The target is an Hcp1 family protein of the type VI secretion system. The site lies across its β-strands and neighbouring loops, and the binder is a helical miniprotein of 70 residues.

Target sequence: MPMPCYLHLQGKQQGKIEGSCSIKGREGTIQVQAFDYAVELPKNPQTGLPTGRRVHNPIMITKEIDKSSPKLFQALCTGEQMSKVTLDWYRINPQGKEEKYYTTELENATVVSMRTWMPNVLRTEDRQMGHMEDVSFAFEKITVTWADGGISGEDSWNSPKS

Starting binder: GREEEERRARIKKVEHIMFQLLAKFLRRKFREDPEVARAANRSSQAMAELEDEFFRENAERERVLYAAAQ

This is the structural model for those sequences.
Amino acid sequence: MPMPCYLHLQGKQQGKIEGSCSIKGREGTIQVQAFDYAVELPKNPQTGLPTGRRVHNPIMITKEIDKSSPKLFQALCTGEQMSKVTLDWYRINPQGKEEKYYTTELENATVVSMRTWMPNVLRTEDRQMGHMEDVSFAFEKITVTWADGGISGEDSWNSPKS
Amino acid sequence: GREEEERRARIKKVEHIMFQLLAKFLRRKFREDPEVARAANRSSQAMAELEDEFFRENAERERVLYAAAQ
Repeated sequence: MPMPCYLHLQGKQQGKIEGSCSIKGREGTIQVQAFDYAVELPKNPQTGLPTGRRVHNPIMITKEIDKSSPKLFQALCTGEQMSKVTLDWYRINPQGKEEKYYTTELENATVVSMRTWMPNVLRTEDRQMGHMEDVSFAFEKITVTWADGGISGEDSWNSPKS
Repeated sequence: GREEEERRARIKKVEHIMFQLLAKFLRRKFREDPEVARAANRSSQAMAELEDEFFRENAERERVLYAAAQ
């Protein structure tokens, strides 16, 4: 069973945007319950060969409504850039302890959409879910890092050509 | 040399400006139709189509910005 990842946000106008996570060692972060991101080369459907440069979809996260929500809403409305967005990924190591093993970092990210939703709380199986929001980030640069040995890859959004 | 580093800095600034324009374009598209946002999150093809539209609308601006940065 995968562990949640934990989100840190640094806004250029609002400064550090804190969430309501109370887990020891991760206080004030935003607990991420779902994450969706892709980078792909568009392909010719007949040949399977790439037809353009890589495309980075916005990163979408799902979280519960918490104290970060009004600040993220404000960032969306104003177009405030996040100078840094960091996702810390945890696993249980062979000693049975939680360890951060992977990091996703975005530079100059912008909130491009938010969607607030809740499951139908009149259904018994849905009553355990919180009030949810999906937040999507477009970003200028992404860096992914494997913690052991600091093995990283990065890419920057560029115009297609001059 | 110093001249080449200044040119690279100017080009990086153009890239940043173009990204800011893209982010503004996406925020507008997603505000106008939330289904577009969901498609872009689910499909790289849908996101590629949005980027193509953005670059078509901004082709002349892009050319002028890069020419000035040379």

All structures and effects on binding here come from prediction, and none has been measured. Mutations are always in the binder, and each mutant is built from and compared with the incumbent, the best design so far, beginning with the starting binder.

What does S44R+F55P do? Both sit in helix 3, where S44 hydrogen-bonds to the target's E40 and N57, and F55 rests on the target's W157. The mutant ranks far worse and has no reliable docked position. Arginine may be too long for the serine's niche, while proline removes an aromatic contact and tends to break helices.

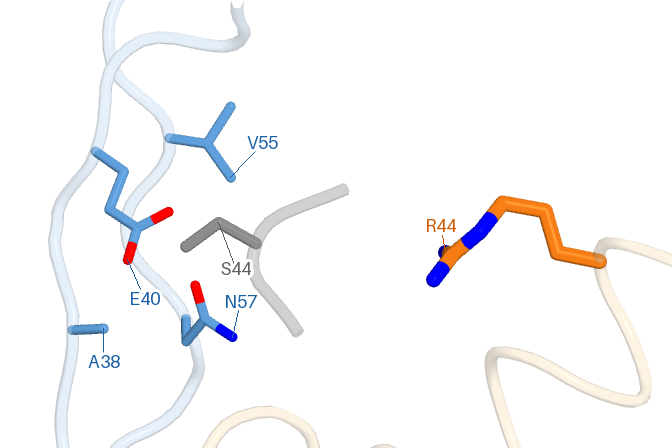
S44R, overlaid on the incumbent's pose, near target A38, E40, V55 and N57, with the old side chain gray, the new one orange and target residues blue. The close-ups each come from a single predicted structure, whose polar contacts are dashed; only those that persist from model to model count as bonds in the text.

How does R27Q+S44T compare? R27, in helix 1, hydrogen-bonds to the backbone of target L76 and C77 and lies against G79 and V112, while S44 bonds to target E40 and N57. This mutant is predicted to bind better and becomes the incumbent. Q27 bonds to the backbone of target V111 and touches L76 and V112. T44 keeps the E40 bond and adds packing on target A38 and V39, though binder E51 loses its salt bridge to target R53. Glutamine's reach may suit the strand's edge, and threonine's methyl may fill space that serine leaves empty.

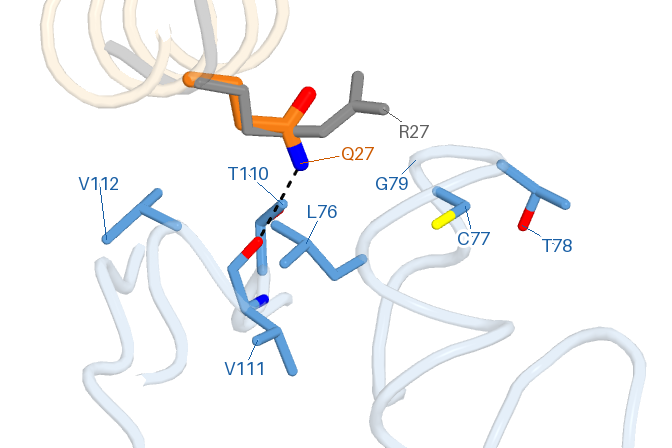
R27Q beside target L76, C77, G79, V111 and V112.

Starting from there, what comes of L22G+Y66Q? L22, in helix 1, leans on target W157, and Y66, in helix 3, hydrogen-bonds to target S159 and lies along K161. Predicted affinity falls. Neither new residue keeps a steady contact, and binder M18 also leaves W157. Glycine probably both uncovers the tryptophan and loosens the helix, although losing the tyrosine may contribute.

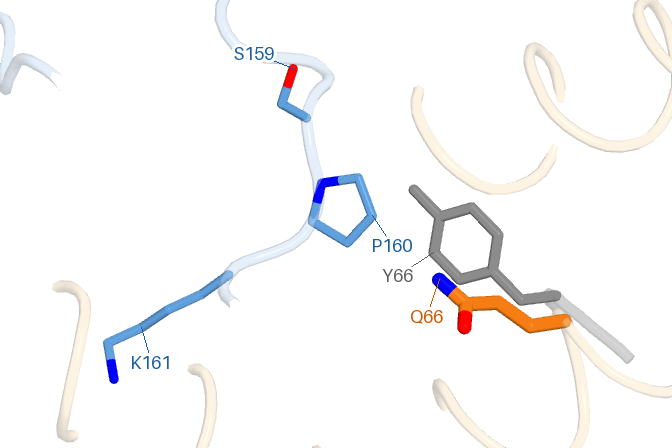
Y66Q near target S159, P160 and K161.

Where does Q27L+T44S land? Q27 holds the backbone of target V111, and T44 sits against target A38, V39 and E40. The mutant ranks far below the incumbent. L27 touches target T110 and V112, but its side chain cannot hydrogen-bond, and binder L26 loses V112. S44 regains its bond to target N57 while giving up A38 and V39. The lost backbone bond and the lost methyl are both plausible causes.

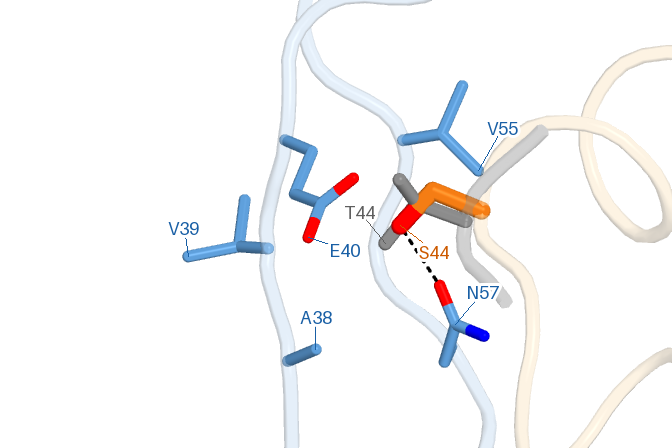
T44S among target A38, V39, E40, V55 and N57.

What should we expect of F19W+Q27K? F19, in helix 1, nestles among target A138, F139, E140 and W157, and Q27 bonds to the target's V111 backbone. Predicted binding is far worse, with no dependable placement of the binder. Tryptophan may overfill the space around F19, and lysine cannot reproduce the hydrogen-bonding pattern of glutamine's amide.

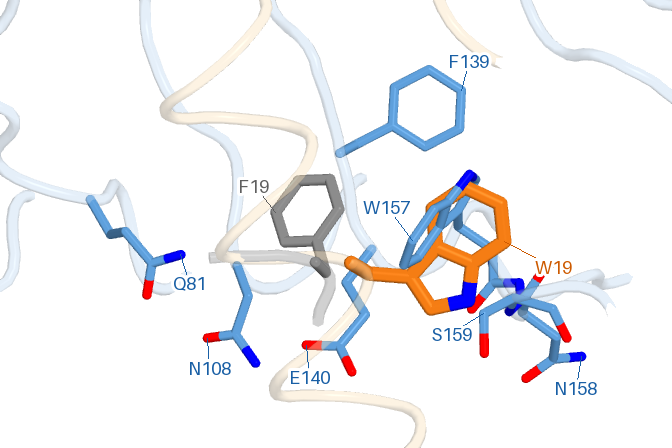
F19W, overlaid on the incumbent's pose, near target N108, F139, E140 and W157.

How does the binder respond to A37M+S43A+A48R? A37, in helix 2, grazes target S113, and S43, in the following loop, brushes target N57. A48, in helix 3, fits against target P42 and V55. The mutant ranks far worse, and its docking is uncertain. A long, charged arginine on that nonpolar patch is a likely culprit, but the three mutations cannot be separated.

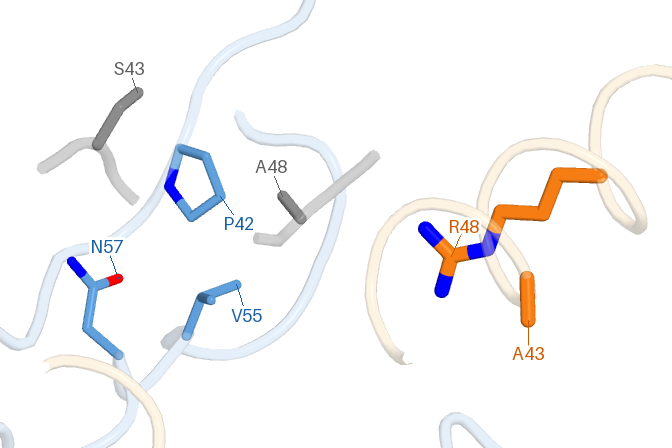
A48R and S43A, overlaid on the incumbent's pose, with target P42, V55 and N57.

What is the effect of Q27L+M47D? Q27 touches target L76 and V112 besides bonding to V111, and M47, in helix 3, lies over target V55 and P58. Predicted affinity drops steeply, and no convincing complex emerges. Leucine again removes the amide at 27, and aspartate puts a charge where it would probably lose water without finding an opposite charge.

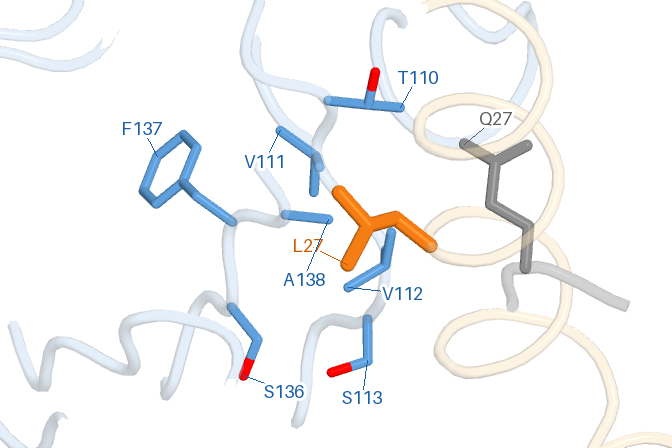
Q27L, overlaid on the incumbent's pose, by target T110, V111, V112 and S113.

How does F19Y+M47F+F55Y fare? F19 sits between target W157 and the A138 to E140 stretch, M47 covers target V55 and P58, and F55 contacts target W157, S159 and P160. The mutant is predicted to bind far worse and cannot be placed with confidence. Each substitution adds bulk, and the tyrosines add hydroxyls that need partners, so a close-fitting interface may be unable to absorb them together.

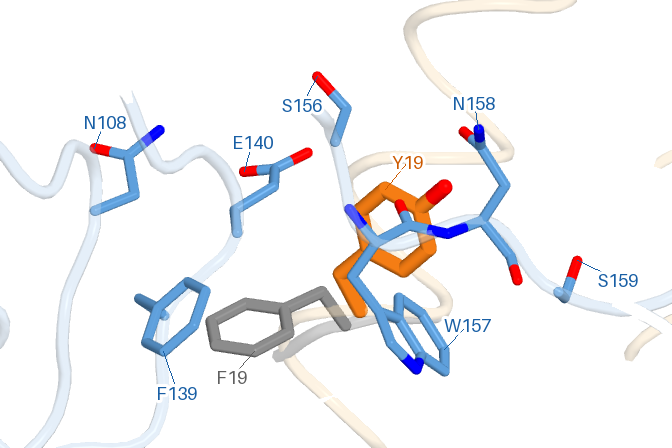
F19Y, overlaid on the incumbent's pose, near target N108, F139, E140 and W157.

What happens with L26E+Y66H? L26, in helix 1, rests on target V112, and Y66 meets target S159 and K161. The design ranks far worse, with its position on the target unresolved. A carboxylate is a poor partner for valine, which makes L26E the more obvious suspect, though histidine may also fail to replace the tyrosine's contacts.

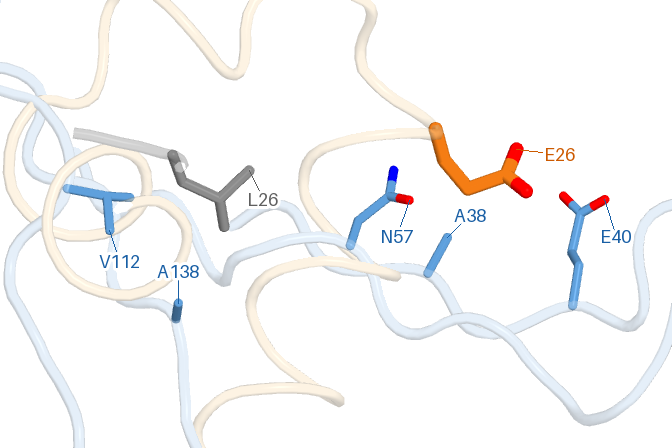
L26E, overlaid on the incumbent's pose, near target E40, N57, V112 and A138.

Which way does L22F+K24Q move the ranking? Both are in helix 1, with L22 on target W157 and K24 making no lasting contact with the target. The mutant ranks better and takes over as incumbent. F22 stays on W157 and binder F54 joins it, although binder N41 loses a backbone bond to target N57. Q24 still has no steady partner. The gain plausibly comes from a broader aromatic surface against the tryptophan, but neither mutation is tested alone.

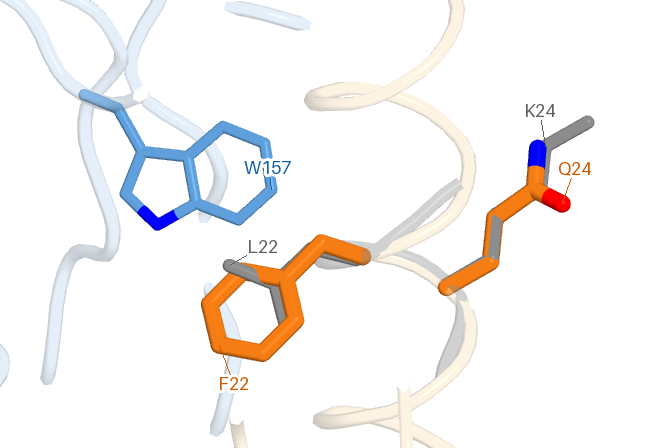
L22F and K24Q, shown with target W157.

On this background, what does A23W+M47E do? A23, in helix 1, sits against target T110, and M47 against target V55 and P58. Predicted affinity falls sharply, and the binder finds no well-defined seat. Tryptophan probably needs more room than the gap between helix and strand offers, and glutamate brings charge to a nonpolar patch.

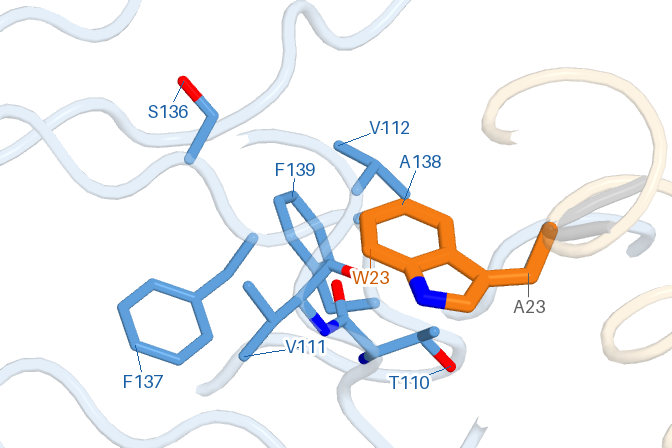
A23W, overlaid on the incumbent's pose, beside target T110, V111, V112 and A138.

How does M47F+E51V turn out? M47 covers target V55 and P58, and E51, a turn further along helix 3, hydrogen-bonds to target W157. It ranks far worse. F47 actually touches more of the target, adding H56 and N57, but V51 makes no stable contact and binder T44 comes away from target A38. The rigid ring may shift the helix, while valine is probably too short to replace the lost bond with packing.

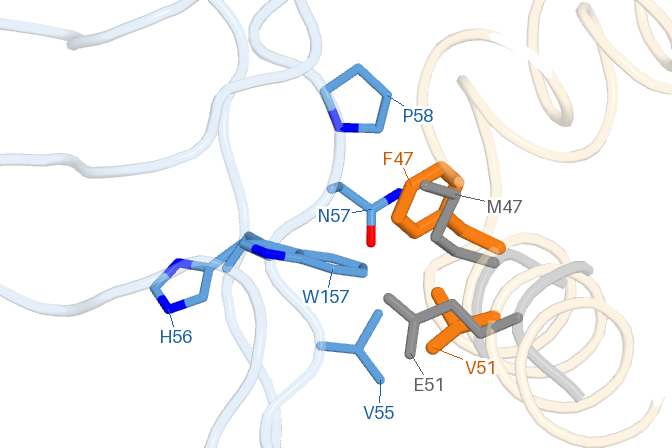
M47F and E51V with target V55, H56, N57, P58 and W157.

What follows from F19Y+Q20E+T44A? F19 lies against target F139, E140 and W157, its neighbour Q20 only skims target Q81, and T44 contacts target A38 and bonds to E40. The mutant is predicted to bind far worse, and no trustworthy arrangement appears. Alanine gives up the threonine's hydrogen bond and some packing, and the tyrosine's hydroxyl may crowd its site. The part played by E20 is unclear.

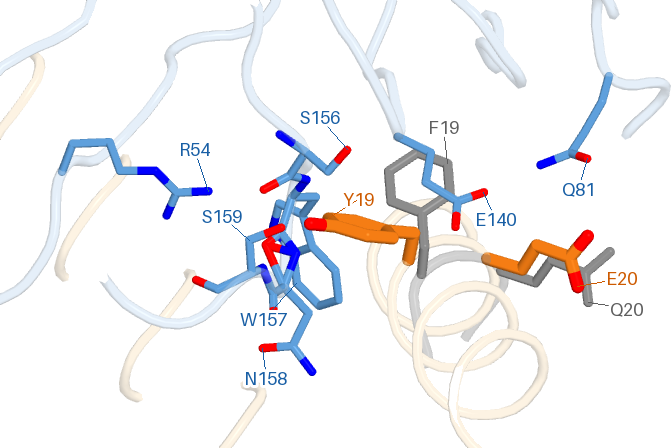
F19Y and Q20E, overlaid on the incumbent's pose, near target Q81, E140 and W157.

What about N41L+T44I? N41, in helix 2, touches target M60 and hydrogen-bonds to S136, while T44 bonds to target E40. The mutant ranks far worse and lacks a credible binding geometry. Both replacements roughly preserve shape but remove the polar group, suggesting that this region needs hydrogen bonds as well as fit.

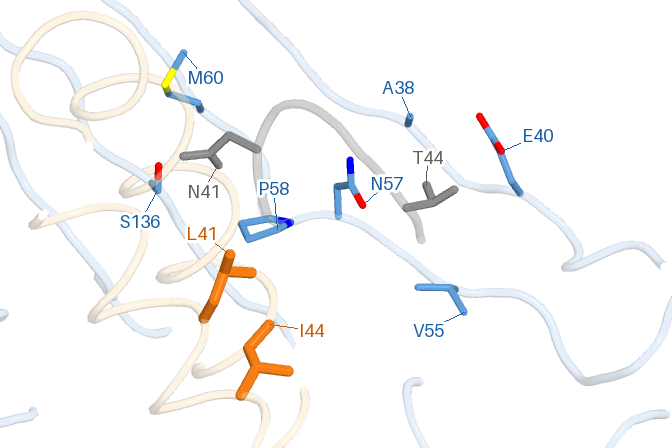
N41L and T44I, overlaid on the incumbent's pose, with target E40, N57, M60 and S136.

How does E15D+A40G+E51L compare? E15, in helix 1, is at the fringe of target E140 and N158. A40, in helix 2, makes a backbone hydrogen bond to target N57, and E51 bonds to target W157. Predicted affinity rises, making this the incumbent. D15 remains peripheral, G40 keeps the N57 bond, and L51 spans target V55 and W157. Binder N41 gains a bond to target S113, S43 gains a backbone bond to N57, and binder R38 moves away from the like charge of target R115, though binder F54 leaves W157. Leucine seems to reach where valine did not, and glycine may let the nearby loop settle, but the credit belongs to the set.

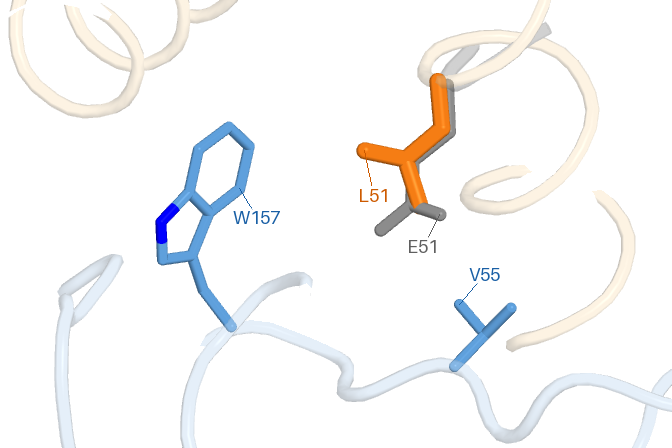
E51L with target V55 and W157.

From here, where does F30L+R42I lead? F30, in helix 1, lies on target V112, and R42, in helix 2, lightly touches target D36, N57 and M60. The mutant ranks worse. L30 still meets V112, and I42 makes a backbone bond to N57, but binder G40 loses its own N57 bond and N41 loses those to target S113 and S136. A β-branched residue at 42 may disturb this polar network, and the smaller leucine may cover V112 less well.

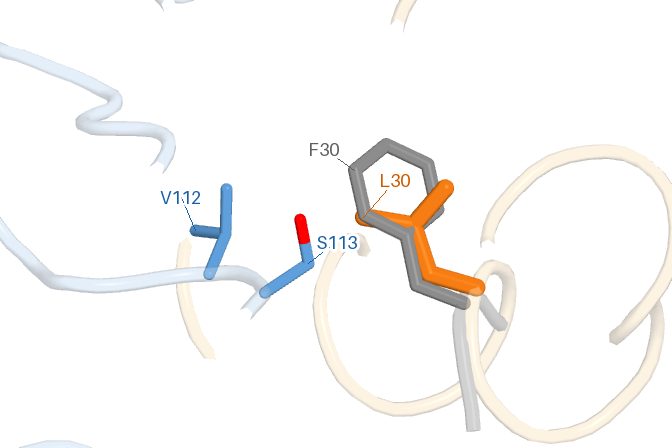
F30L beside target V112 and S113.

What does F19Y+F30M bring? F19 contacts target A138, F139, E140 and W157, and F30 contacts target V112. Predicted binding is far worse. Y19 forms new hydrogen bonds to target T110 and the N108 backbone but leaves A138, while M30 stays on V112. Binder H16 stops packing on N108, and S43 loses its bond to target N57. The contacts do not readily explain so large a drop, though the hydroxyl may nudge the binder out of place.

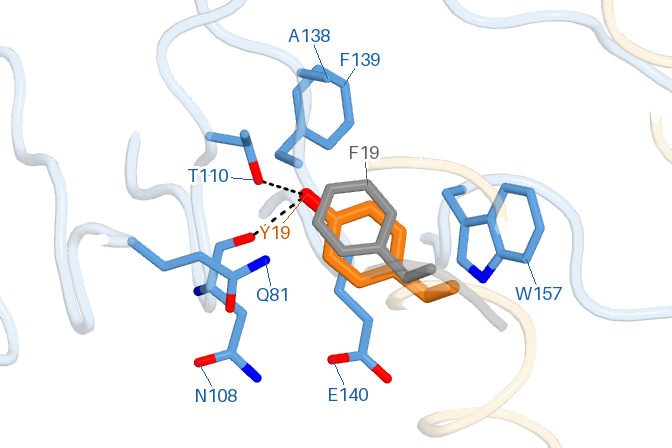
F19Y among target N108, T110, A138, F139, E140 and W157.

How does D15V+T44Y+M47D rank? D15 hardly reaches target E140 and W157. T44 fits against target A38, V39 and V55 and bonds to E40 and N57, and M47 covers target V55 and P58. It ranks far worse. V15 stays marginal, Y44 retains only packing on E40, and D47 trades its nonpolar contacts for contact and a hydrogen bond with N57. Binder G40 and N41 lose bonds to target N57 and S113, respectively. Tyrosine is probably too large for the threonine's niche, and aspartate seems a poor cover for valine and proline.

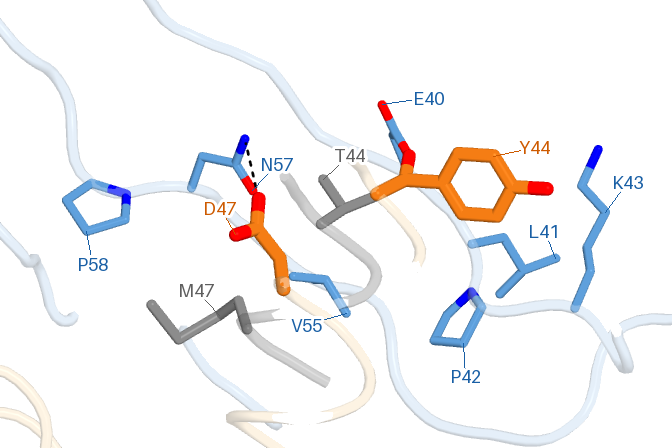
T44Y and M47D near target E40, P42, V55, N57 and P58.

The best design overall carries E15D+L22F+K24Q+R27Q+A40G+S44T+E51L. It ranks far better than the starting binder, and its interface is predicted with confidence.

Final binder: GREEEERRARIKKVDHIMFQLFAQFLQRKFREDPEVARAGNRSTQAMAELLDEFFRENAERERVLYAAAQ

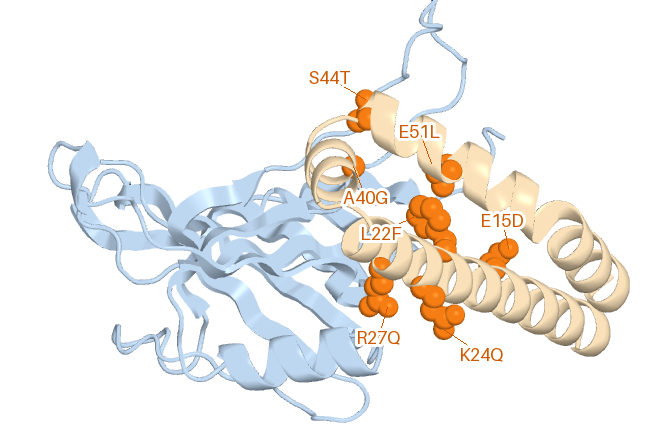
The whole final complex, with the target pale blue, the binder pale orange and side chains that differ from the start as orange spheres.

For this target, the predictions favor a nonpolar collar around its W157, supplied by binder M18, F19, F22, L51 and F55, with plain phenylalanine at 19. Along helix 1 they favor H16 bonding to target E140, a small A23 against T110, hydrophobic L26 and F30 over V112, and Q27 offering its amide to the V111 backbone.

Around helix 2 and the start of helix 3, they favor compact residues and hydrogen bonds: binder N41 to target S113 and S136, the backbones of binder 40, 43 and 44 to target N57, and threonine at 44 both packing on and bonding to target E40. Flexible M47 suits target V55 and P58, and small A48 suits target P42.

The predictions disfavor charges at binder positions 26, 47 and 48, extra bulk at 19, 23, 44 and 47, loss of polar groups at 27, 41 and 44, and glycine at 22 or proline at 55. Because every mutant combines mutations, these preferences are inferences, and a new contact alone does not guarantee better predicted binding.